# Designing a minibinder for an Ascaridoidea MIT domain-containing protein

The target is an MIT domain-containing protein from Ascaridoidea.

Target sequence: MNTGGIHRLNSPLKNYDNFNCAYRKSKEIVFEAVNLDEKSNRTDESKKREVMDLYRKGIKQFETALKYAKMAVPLEKSDEVEKHRVAIEKNLRSTQGRLNDLGNFCKDF

Starting binder: SDEEERRRVLEEERREKEELIEEFEFSPEEAKKVESLFSDGMSEALAKGGSVSELKRAWLEVKHRIRRIKFKKDFEEHMLN

Computed backbone of the complex, before any changes:
Amino acid sequence: MNTGGIHRLNSPLKNYDNFNCAYRKSKEIVFEAVNLDEKSNRTDESKKREVMDLYRKGIKQFETALKYAKMAVPLEKSDEVEKHRVAIEKNLRSTQGRLNDLGNFCKDF
Amino acid sequence: SDEEERRRVLEEERREKEELIEEFEFSPEEAKKVESLFSDGMSEALAKGGSVSELKRAWLEVKHRIRRIKFKKDFEEHMLN
């Protein structure tokens, strides 16, 4: 039953469902990361690590959503998906930037 | 190394803060939060002796927190409609 990439051609509705699932997960994960980040201080390496892990998970969901955004979706969902795709690309870049800043944060503390 | 140099560093940092507020297009409420972060950070550095090195280190900390505010603002505007 191994057909390689062929059995992964999903219907437009399935592509939309997968996109929407990844989009919702990315929002939930990054929202949690932002709240934890706001509560973290420079001396709590355990919490800092937790915040960075959440941002990494959110980035993975952004990338998953972008993968599905390139696939065929129902015509009536096309504008919605494109609007969210643009937002995801902007927030992927800014989230990667925040993750990098945290990784470089305060080496003398 | 003297009081004049510390004052020049503080004035430069204050100017950089104003530039970030303008660049990031912070609302008056957000700008007030940035002012509080700056005031608290610089006051803490001055309480530790206020060396040029401490003032610069404190400013780097304040900048990271200002950038966190910008990141949260962008996330809320683009993802949490």
């Amino acid at each position: 039953m191994n057909t390689g990439g062929i059995h992964r051609l999903n219907s437009p509705l399935k592509n939309y469902d997968n996109f929407n699932c990844a989009y919702r997960k990315s929002k939930e994960i990054v929202f949690e990361a932002v709240n934890l980040d706001e509560k973290s201080n420079r001396t709590d390496e355990s919490k800092k690590r937790e915040v960075m892990d959440l941002y990494r998970k959110g980035i993975k969901q952004f990338e998953t959503a972008l993968k599905y955004a390139k696939m065929a979706v129902p015509l009536e969902k096309s504008d919605e998906v494109e609007k969210h795709r643009v937002a995801i690309e902007k927030n992927l870049r800014s989230t990667q930037g925040r993750l990098n800043d945290l990784g470089n944060f305060c080496k003398d503390f | 190394s003297d009081e004049e140099e510390r004052r020049r560093v503080l004035e430069e940092e204050r100017r950089e803060k104003e530039e970030l507020i303008e660049e990031f297009e912070f609302s008056p409420e957000e700008a007030k939060k940035v002012e509080s972060l700056f005031s608290d950070g610089m006051s803490e550095a001055l309480a530790k002796g206020g060396s040029v090195s401490e003032l610069k280190r404190a400013w780097l900390e304040v900048k990271h927190r200002i950038r966190r505010i910008k990141f949260k603002k962008d996330f809320e505007e683009h993802m949490l409609n």

All structures and binding effects here come from computation, not measurement.

## 1. Glu61 to Ile

Glu61, on the binder's third helix, forms a salt bridge with target Arg42. Does changing it to Ile improve or worsen binding?

Prediction: Neither; it looks neutral, and the starting binder remains the working design. Ile61 gives up the bridge and rests against target Phe105, perhaps an even trade of charge pairing for hydrophobic contact.

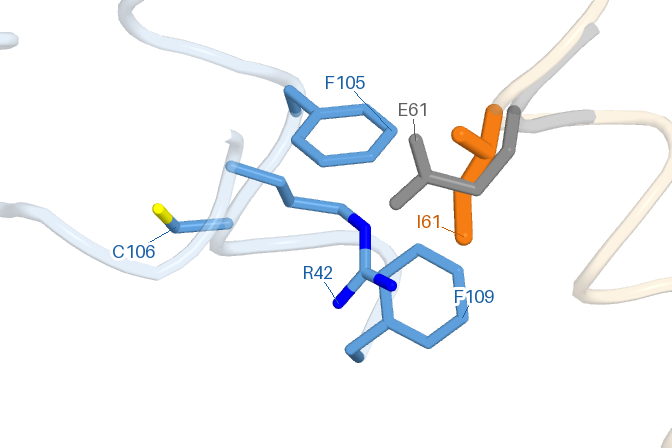
Glu61 to Ile, with the old side chain gray, the new one orange, and target Arg42, Phe105, Cys106 and Phe109 blue. Here and below, any dashes link polar atoms that lie close in one sampled model; only those that persist from model to model count as bonds in the text.

## 2. Asp74 to Ile

Binder Asp74 only grazes target Asn91. What should we expect from Ile here?

Prediction: Likely comparable binding, so Asp stays. Ile74 merely brushes target Asn91 and Ser94, probably burying too little surface to matter.

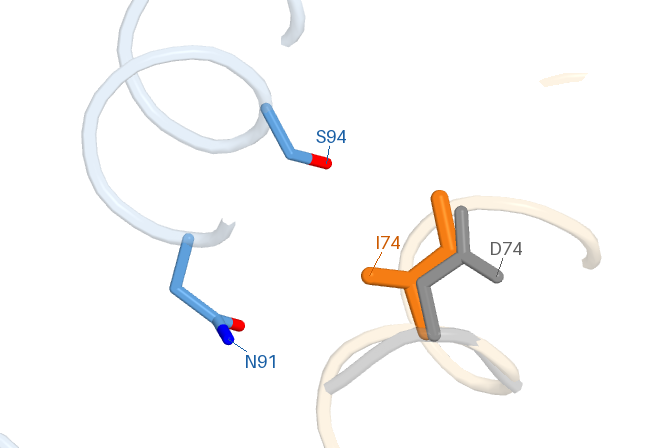
Asp74 to Ile, beside target Asn91 and Ser94.

## 3. Asp74 to Leu

The same Asp74, at the fringe of target Asn91, now becomes Leu. Would skipping this design mean missing a better binder?

Prediction: No, it should bind about the same, and it is set aside. Like Ile, Leu only skims target Asn91 and Ser94.

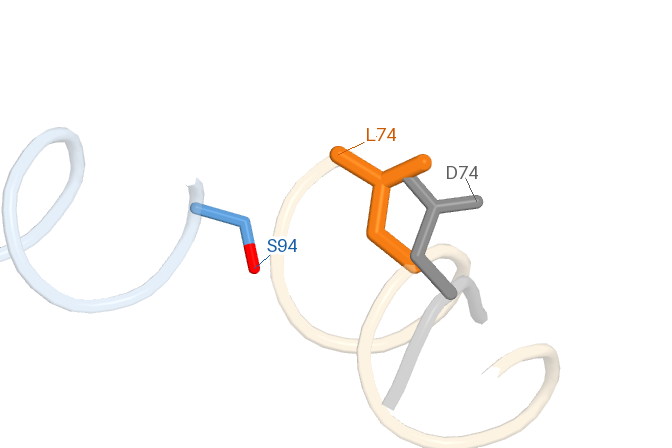
Asp74 to Leu, beside target Ser94.

## 4. Leu80 to Tyr

Binder Leu80 lies against target Phe31. Does Tyr make for better binding?

Prediction: No, modelled binding holds steady, and Leu stays. Tyr80 meets the same Phe31, suggesting that either side chain covers it adequately.

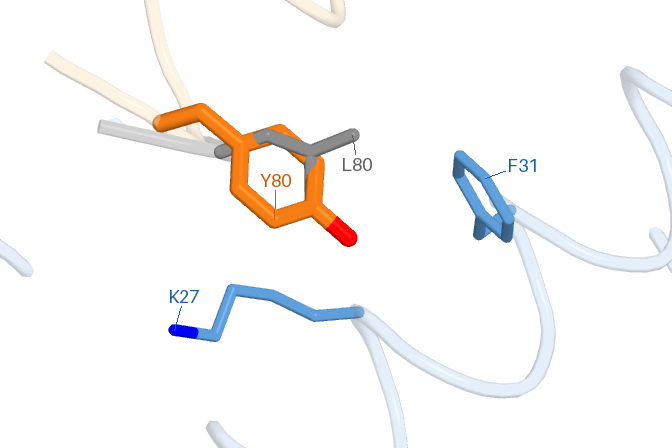
Leu80 to Tyr, near target Lys27 and Phe31.

## 5. Glu61 to Tyr, Phe71 to Leu, Phe75 to Leu

Binder Glu61 pairs with target Arg42, Phe71 nestles among target Val34, Tyr55, Ser94, Thr95 and Arg98, and Phe75 covers target Val30 and Phe31. With all three changed, is the binder less sticky?

Prediction: Yes, less sticky, and the changes are dropped. No reliable bound structure emerges, so contacts cannot explain the loss, though removing two interface rings may contribute.

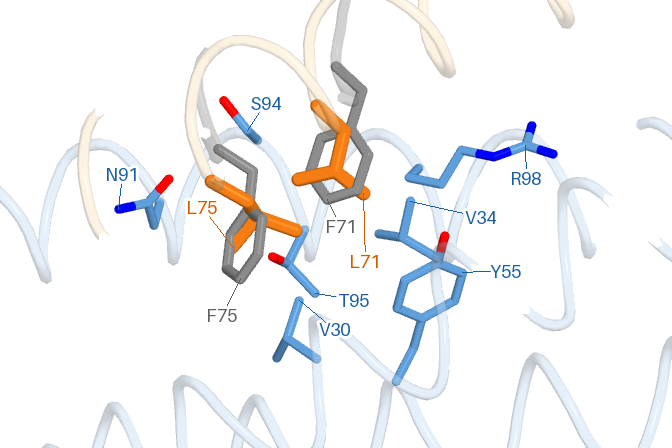
Phe71 to Leu and Phe75 to Leu, with target residues including Val30, Val34 and Tyr55.

## 6. Arg68 to Asp, Phe71 to Ile

Binder Arg68 touches target Asp37, Glu38 and the like-charged Arg98, and hydrogen-bonds to Asp37's backbone. Phe71 occupies the site around target Tyr55. How does changing both stack up against the working design?

Prediction: Behind it, so neither is kept. The bound arrangement is again uncertain, but Asp68 could plausibly be repelled by the target's two acids.

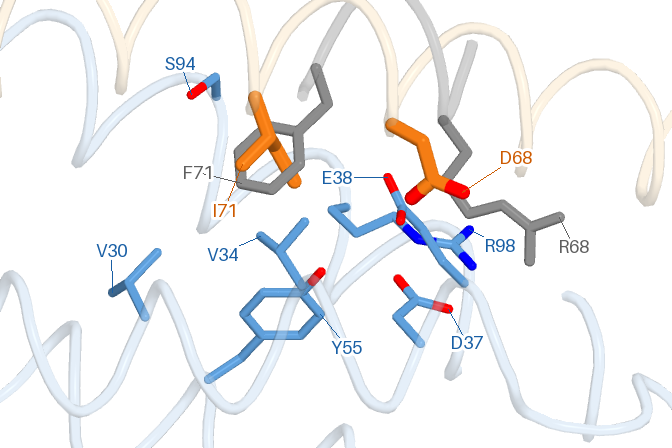
Arg68 to Asp and Phe71 to Ile, with target residues including Asp37, Glu38, Tyr55 and Arg98.

## 7. Phe71 to His, His78 to Thr

Binder Phe71 sits by target Val34, Tyr55 and Ser94, while His78 leans on target Lys90. Do these two changes improve or worsen binding?

Prediction: They improve it greatly, and this becomes the working design. His71 leaves Val34 but hydrogen-bonds to Ser94. Thr78 touches target Ala87 and Lys90 and hydrogen-bonds to Asn91, while binder Asp74 gains a salt bridge with Lys90. Any of these polar links might help; this design alone cannot divide the credit.

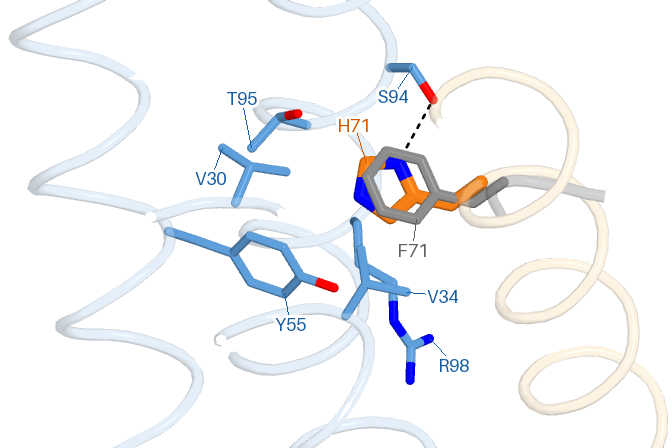
Phe71 to His, with target residues including Val34, Tyr55 and Ser94.

## 8. Arg6 to Ala

Arg6, on the binder's first helix, has no lasting contact with the target. What is the expected outcome with Ala?

Prediction: Likely comparable, and Arg stays. Ala6 does not engage the target either, presumably why little changes.

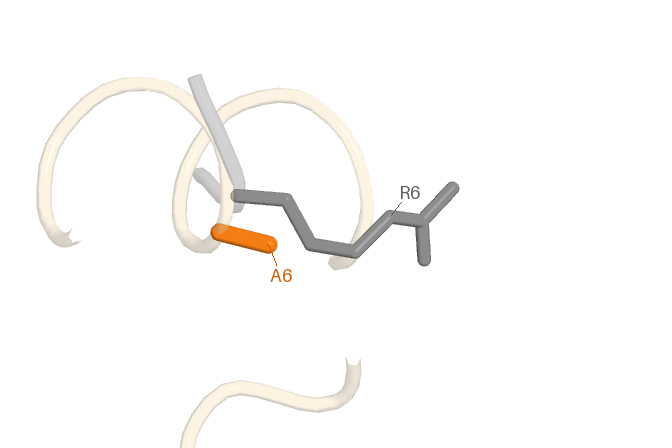
Arg6 to Ala, with no target residue near enough to show.

## 9. His71 to Phe

Binder His71 hydrogen-bonds to target Ser94 and touches Tyr55, Thr95 and Arg98. Would we miss a better binder by passing over a return to Phe?

Prediction: No, it should bind about the same, so His stays. Phe71 regains target Val34, while the hydrogen bond and binder Asp74's salt bridge disappear. Since the advantage survives, His78 to Thr probably supplies most of the gain in design 7.

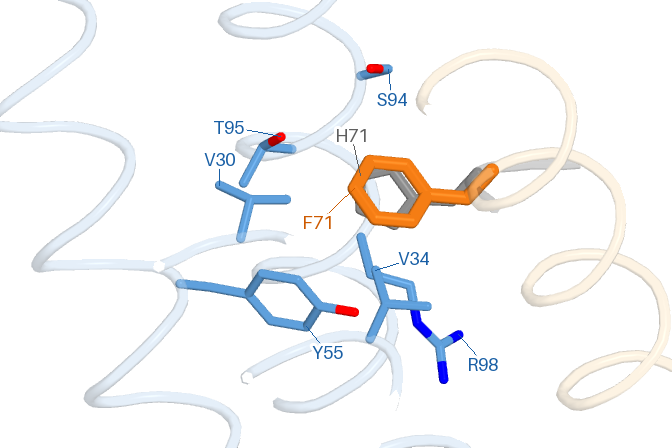
His71 to Phe, with target residues including Val34, Tyr55 and Ser94.

## 10. Arg68 to Phe

Binder Arg68 hydrogen-bonds to the backbone of target Asp37 and Ser40, touches Glu38 and lies close to positive Arg98. Does Phe bind better?

Prediction: Yes, computed binding goes up, and Phe68 is carried forward. The ring lies across target Val34, Asp37, Glu38 and Arg98, and binder His64 reaches target Leu102. Added nonpolar contact and relief from charge repulsion seem to outweigh the lost hydrogen bonds.

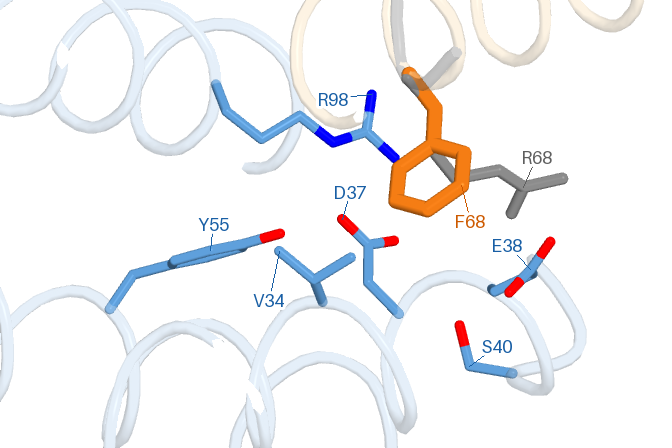
Arg68 to Phe, with target residues including Val34, Asp37, Glu38 and Arg98.

## 11. Phe75 to Leu

Binder Phe75 covers target Val30 and Phe31. With Leu as the only change, does the binder become less sticky?

Prediction: Yes, less sticky, so Phe stays. Leu75 touches target Val30 and Asn91 but loses Phe31, and binder Met79 trades target Ala87 and Ile88 for Phe31. The broad ring apparently fills this hydrophobic patch better.

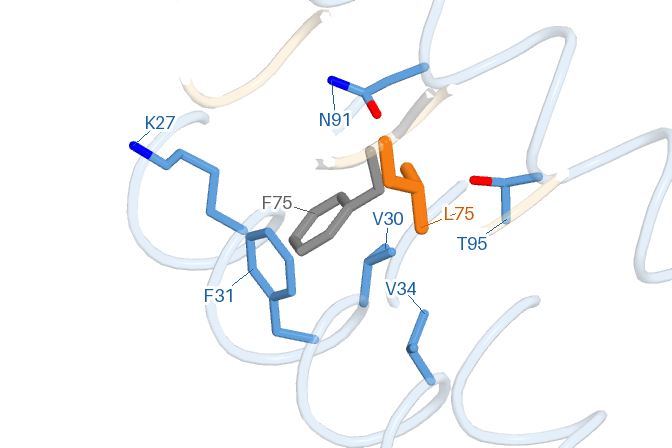
Phe75 to Leu, with target residues including Val30, Phe31 and Asn91.

## 12. Arg65 to Glu

Binder Arg65 has no stable partner on the target. Where does reversing its charge leave us against the working design?

Prediction: Ahead, and Glu65 is adopted. It forms salt bridges with target Arg42 and Arg98. Complementing this positive patch probably more than repays the contacts that binder His64 and His71 lose.

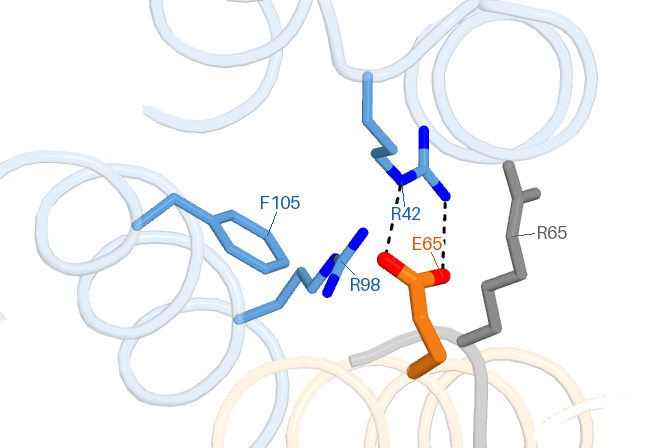
Arg65 to Glu, near target Arg42, Arg98 and Phe105.

## 13. His71 to Ser

Binder His71 contacts target Tyr55, Thr95 and Arg98 and hydrogen-bonds to Ser94. Does shrinking it to Ser help or hurt binding?

Prediction: Neither; it looks neutral, and His remains. Ser71 hardly reaches Ser94, but binder Phe75 and Met79 pick up target Asn91 and Ile88, respectively, which may compensate. Position 71 seems less demanding than its contacts suggest.

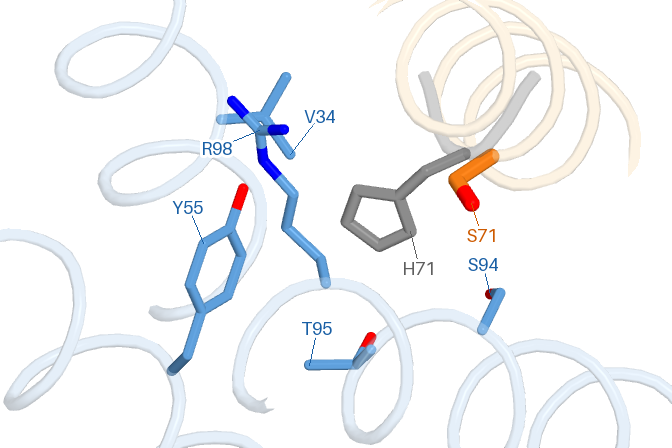
His71 to Ser, with target residues including Tyr55, Ser94 and Arg98.

## 14. Glu30 to Leu, Glu61 to Ile, Asp74 to Ile

Glu30, on the binder's second helix, makes no regular target contact. Glu61 now touches target Phe105, and Asp74 pairs with target Lys90. What should we expect from making all three hydrophobic?

Prediction: Likely improved binding, and all three join the working design. Ile61 meets target Phe105 and Phe109, Ile74 meets target Lys90 and Ser94, and Leu30 finds no partner. Binder His64 regains target Leu102, and His71 hydrogen-bonds to target Tyr55. Each Ile is neutral alone in the starting binder, so the gain may depend on their combination, the intervening changes or Leu30.

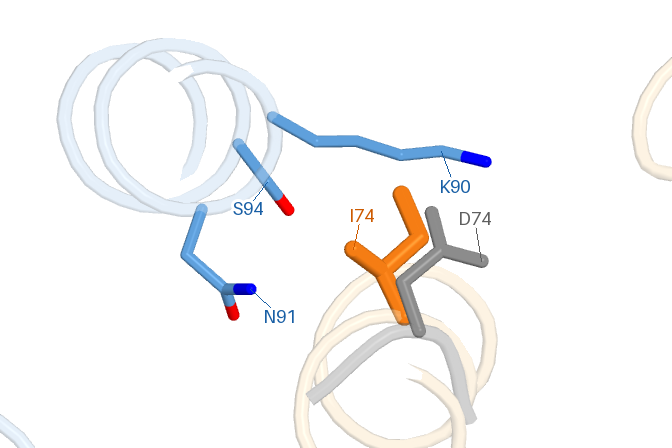
Asp74 to Ile, near target Lys90, Asn91 and Ser94.

## 15. His64 to Asp, Arg67 to Leu

Binder His64 touches target Asp101, Leu102 and Phe105, with a backbone hydrogen bond to Arg98. Arg67 just brushes target Asp101. Would discarding these two changes cost us a better binder?

Prediction: No, binding should be similar, and neither is kept. Asp64 bridges to target Arg42, Lys48 and Arg98, and Leu67 settles against Asp101. The cost of stripping water from those charges may cancel their attraction.

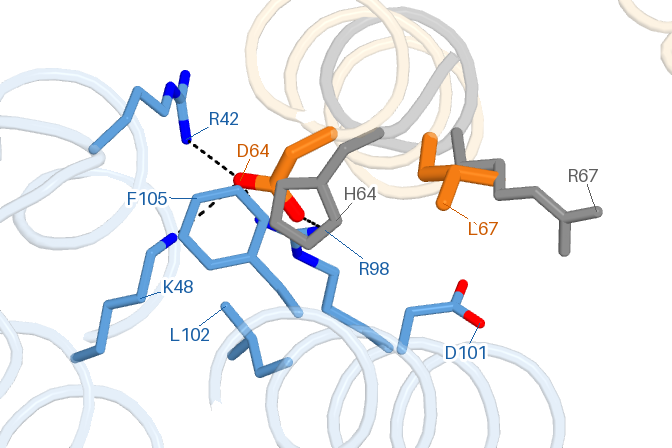
His64 to Asp and Arg67 to Leu, with target residues including Arg42, Lys48, Arg98 and Asp101.

## 16. His71 to Gln, Met79 to Asn

Binder His71 hydrogen-bonds to target Tyr55 and Ser94, while Met79 tucks among target Tyr23, Lys27, Ala87 and Asn91. Do the two amides bind better?

Prediction: No, modelled binding is far worse, and both are dropped. Gln71 keeps the Tyr55 bond, but Asn79 retains only a glancing touch on Tyr23. Since position 71 tolerates Phe and Ser, losing the long, nonpolar Met is the likelier cause, though that change is not tested alone.

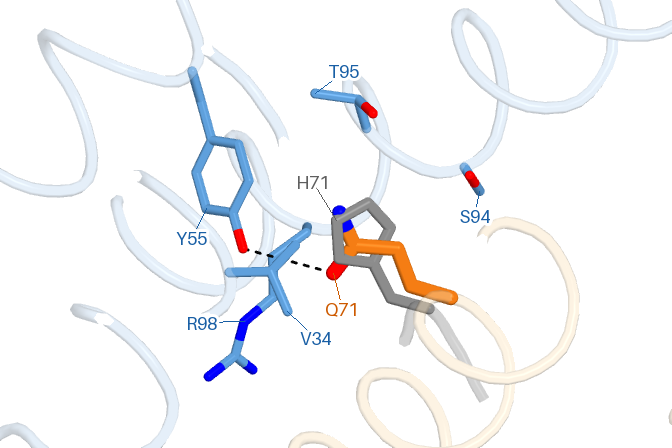
His71 to Gln, with target residues including Tyr55, Ser94 and Arg98.

## 17. Arg57 to Ala, Glu65 to Ala, Lys72 to Leu

Binder Arg57 rests on target Phe109, Glu65 pairs with target Arg42, and Lys72 lies along target Val34 while pairing with Glu38. Is the binder less sticky without these three charges?

Prediction: Yes, less sticky, so the working design stands. Ala57 and Leu72 scarcely reach Phe109 and Val34, respectively, and Ala65 has no partner. The lost salt bridges are a plausible cause, but individual shares are unknown.

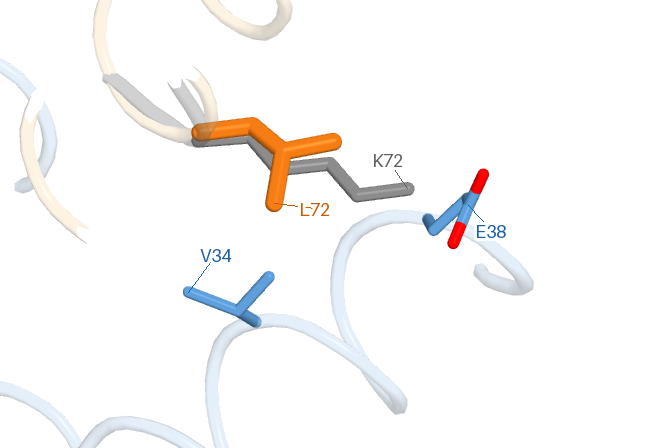
Lys72 to Leu, near target Val34 and Glu38.

## 18. His64 to Arg

Binder His64 sits against target Asp101, Leu102 and Phe105. How does Arg compare on binding?

Prediction: Roughly level, so His stays. Arg64 keeps the backbone hydrogen bond to target Arg98, loses Leu102 and gains a salt bridge with target Asp108, apparently an even exchange.

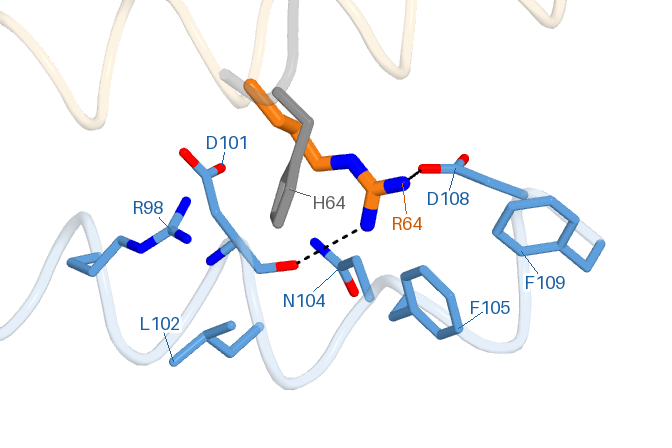
His64 to Arg, with target residues including Asp101, Leu102, Phe105 and Asp108.

## 19. Phe68 to Glu, Thr78 to Tyr

Binder Phe68 spans target Val34, Asp37, Glu38 and Arg98, while Thr78 touches target Ala87 and hydrogen-bonds to Asn91. Do Glu and Tyr improve or worsen binding?

Prediction: They worsen it greatly, and neither is kept. Glu68 puts negative charge beside Asp37 and Glu38. Tyr78 makes extensive contacts, including target Tyr23, Ala87 and Asn91, but binder Met79 loses those very partners. Both repulsion and crowding may contribute.

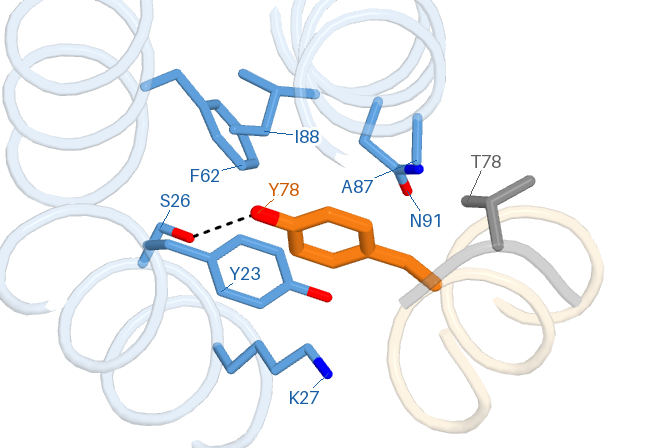
Thr78 to Tyr, with target residues including Tyr23, Ser26, Ala87 and Asn91.

## What does this target want from a binder?

The best overall is design 14, predicted to bind far better than the start. It carries Glu30 to Leu, Glu61 to Ile, Arg65 to Glu, Arg68 to Phe, Phe71 to His, Asp74 to Ile and His78 to Thr.

Final binder: SDEEERRRVLEEERREKEELIEEFEFSPELAKKVESLFSDGMSEALAKGGSVSELKRAWLIVKHEIRFIKHKKIFEETMLN

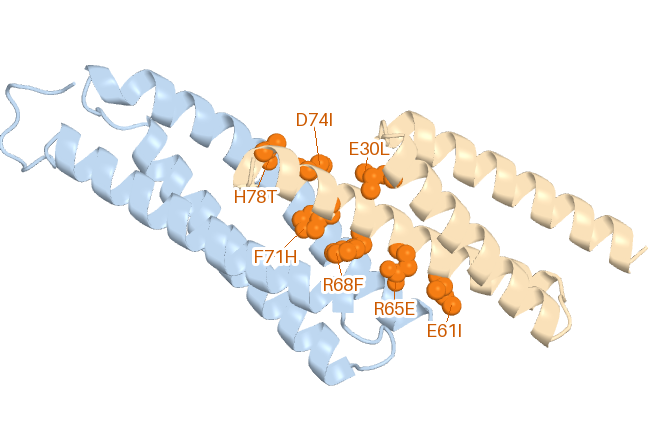
The final complex, with the target pale blue, the binder pale orange and the changed side chains as orange spheres.

The binder's third helix carries the interface. Along it, the predictions favor large nonpolar side chains: Phe68 against target Val34 and Arg98, Phe75 over target Val30 and Phe31, and probably Met79 by target Tyr23 and Ala87. Position 78 seems to suit a small hydrogen-bonding residue such as Thr, which reaches target Asn91 and leaves room for binder Met79.

They also favor matched charges, with Glu65 facing target Arg42 and, less certainly, Lys72 facing target Glu38. Binder Ile61 and Ile74 have support only as part of a group. Positions 64 and 71 accept quite different side chains, and extra salt bridges at 64 bring no predicted gain.

The predictions argue against trimming binder Phe75 to Leu or placing either charge at 68, where the target presents both acids and an arginine. Combined changes also caution against a short polar residue at 79, a bulky ring at 78, and stripping the charges from 57, 65 and 72 together.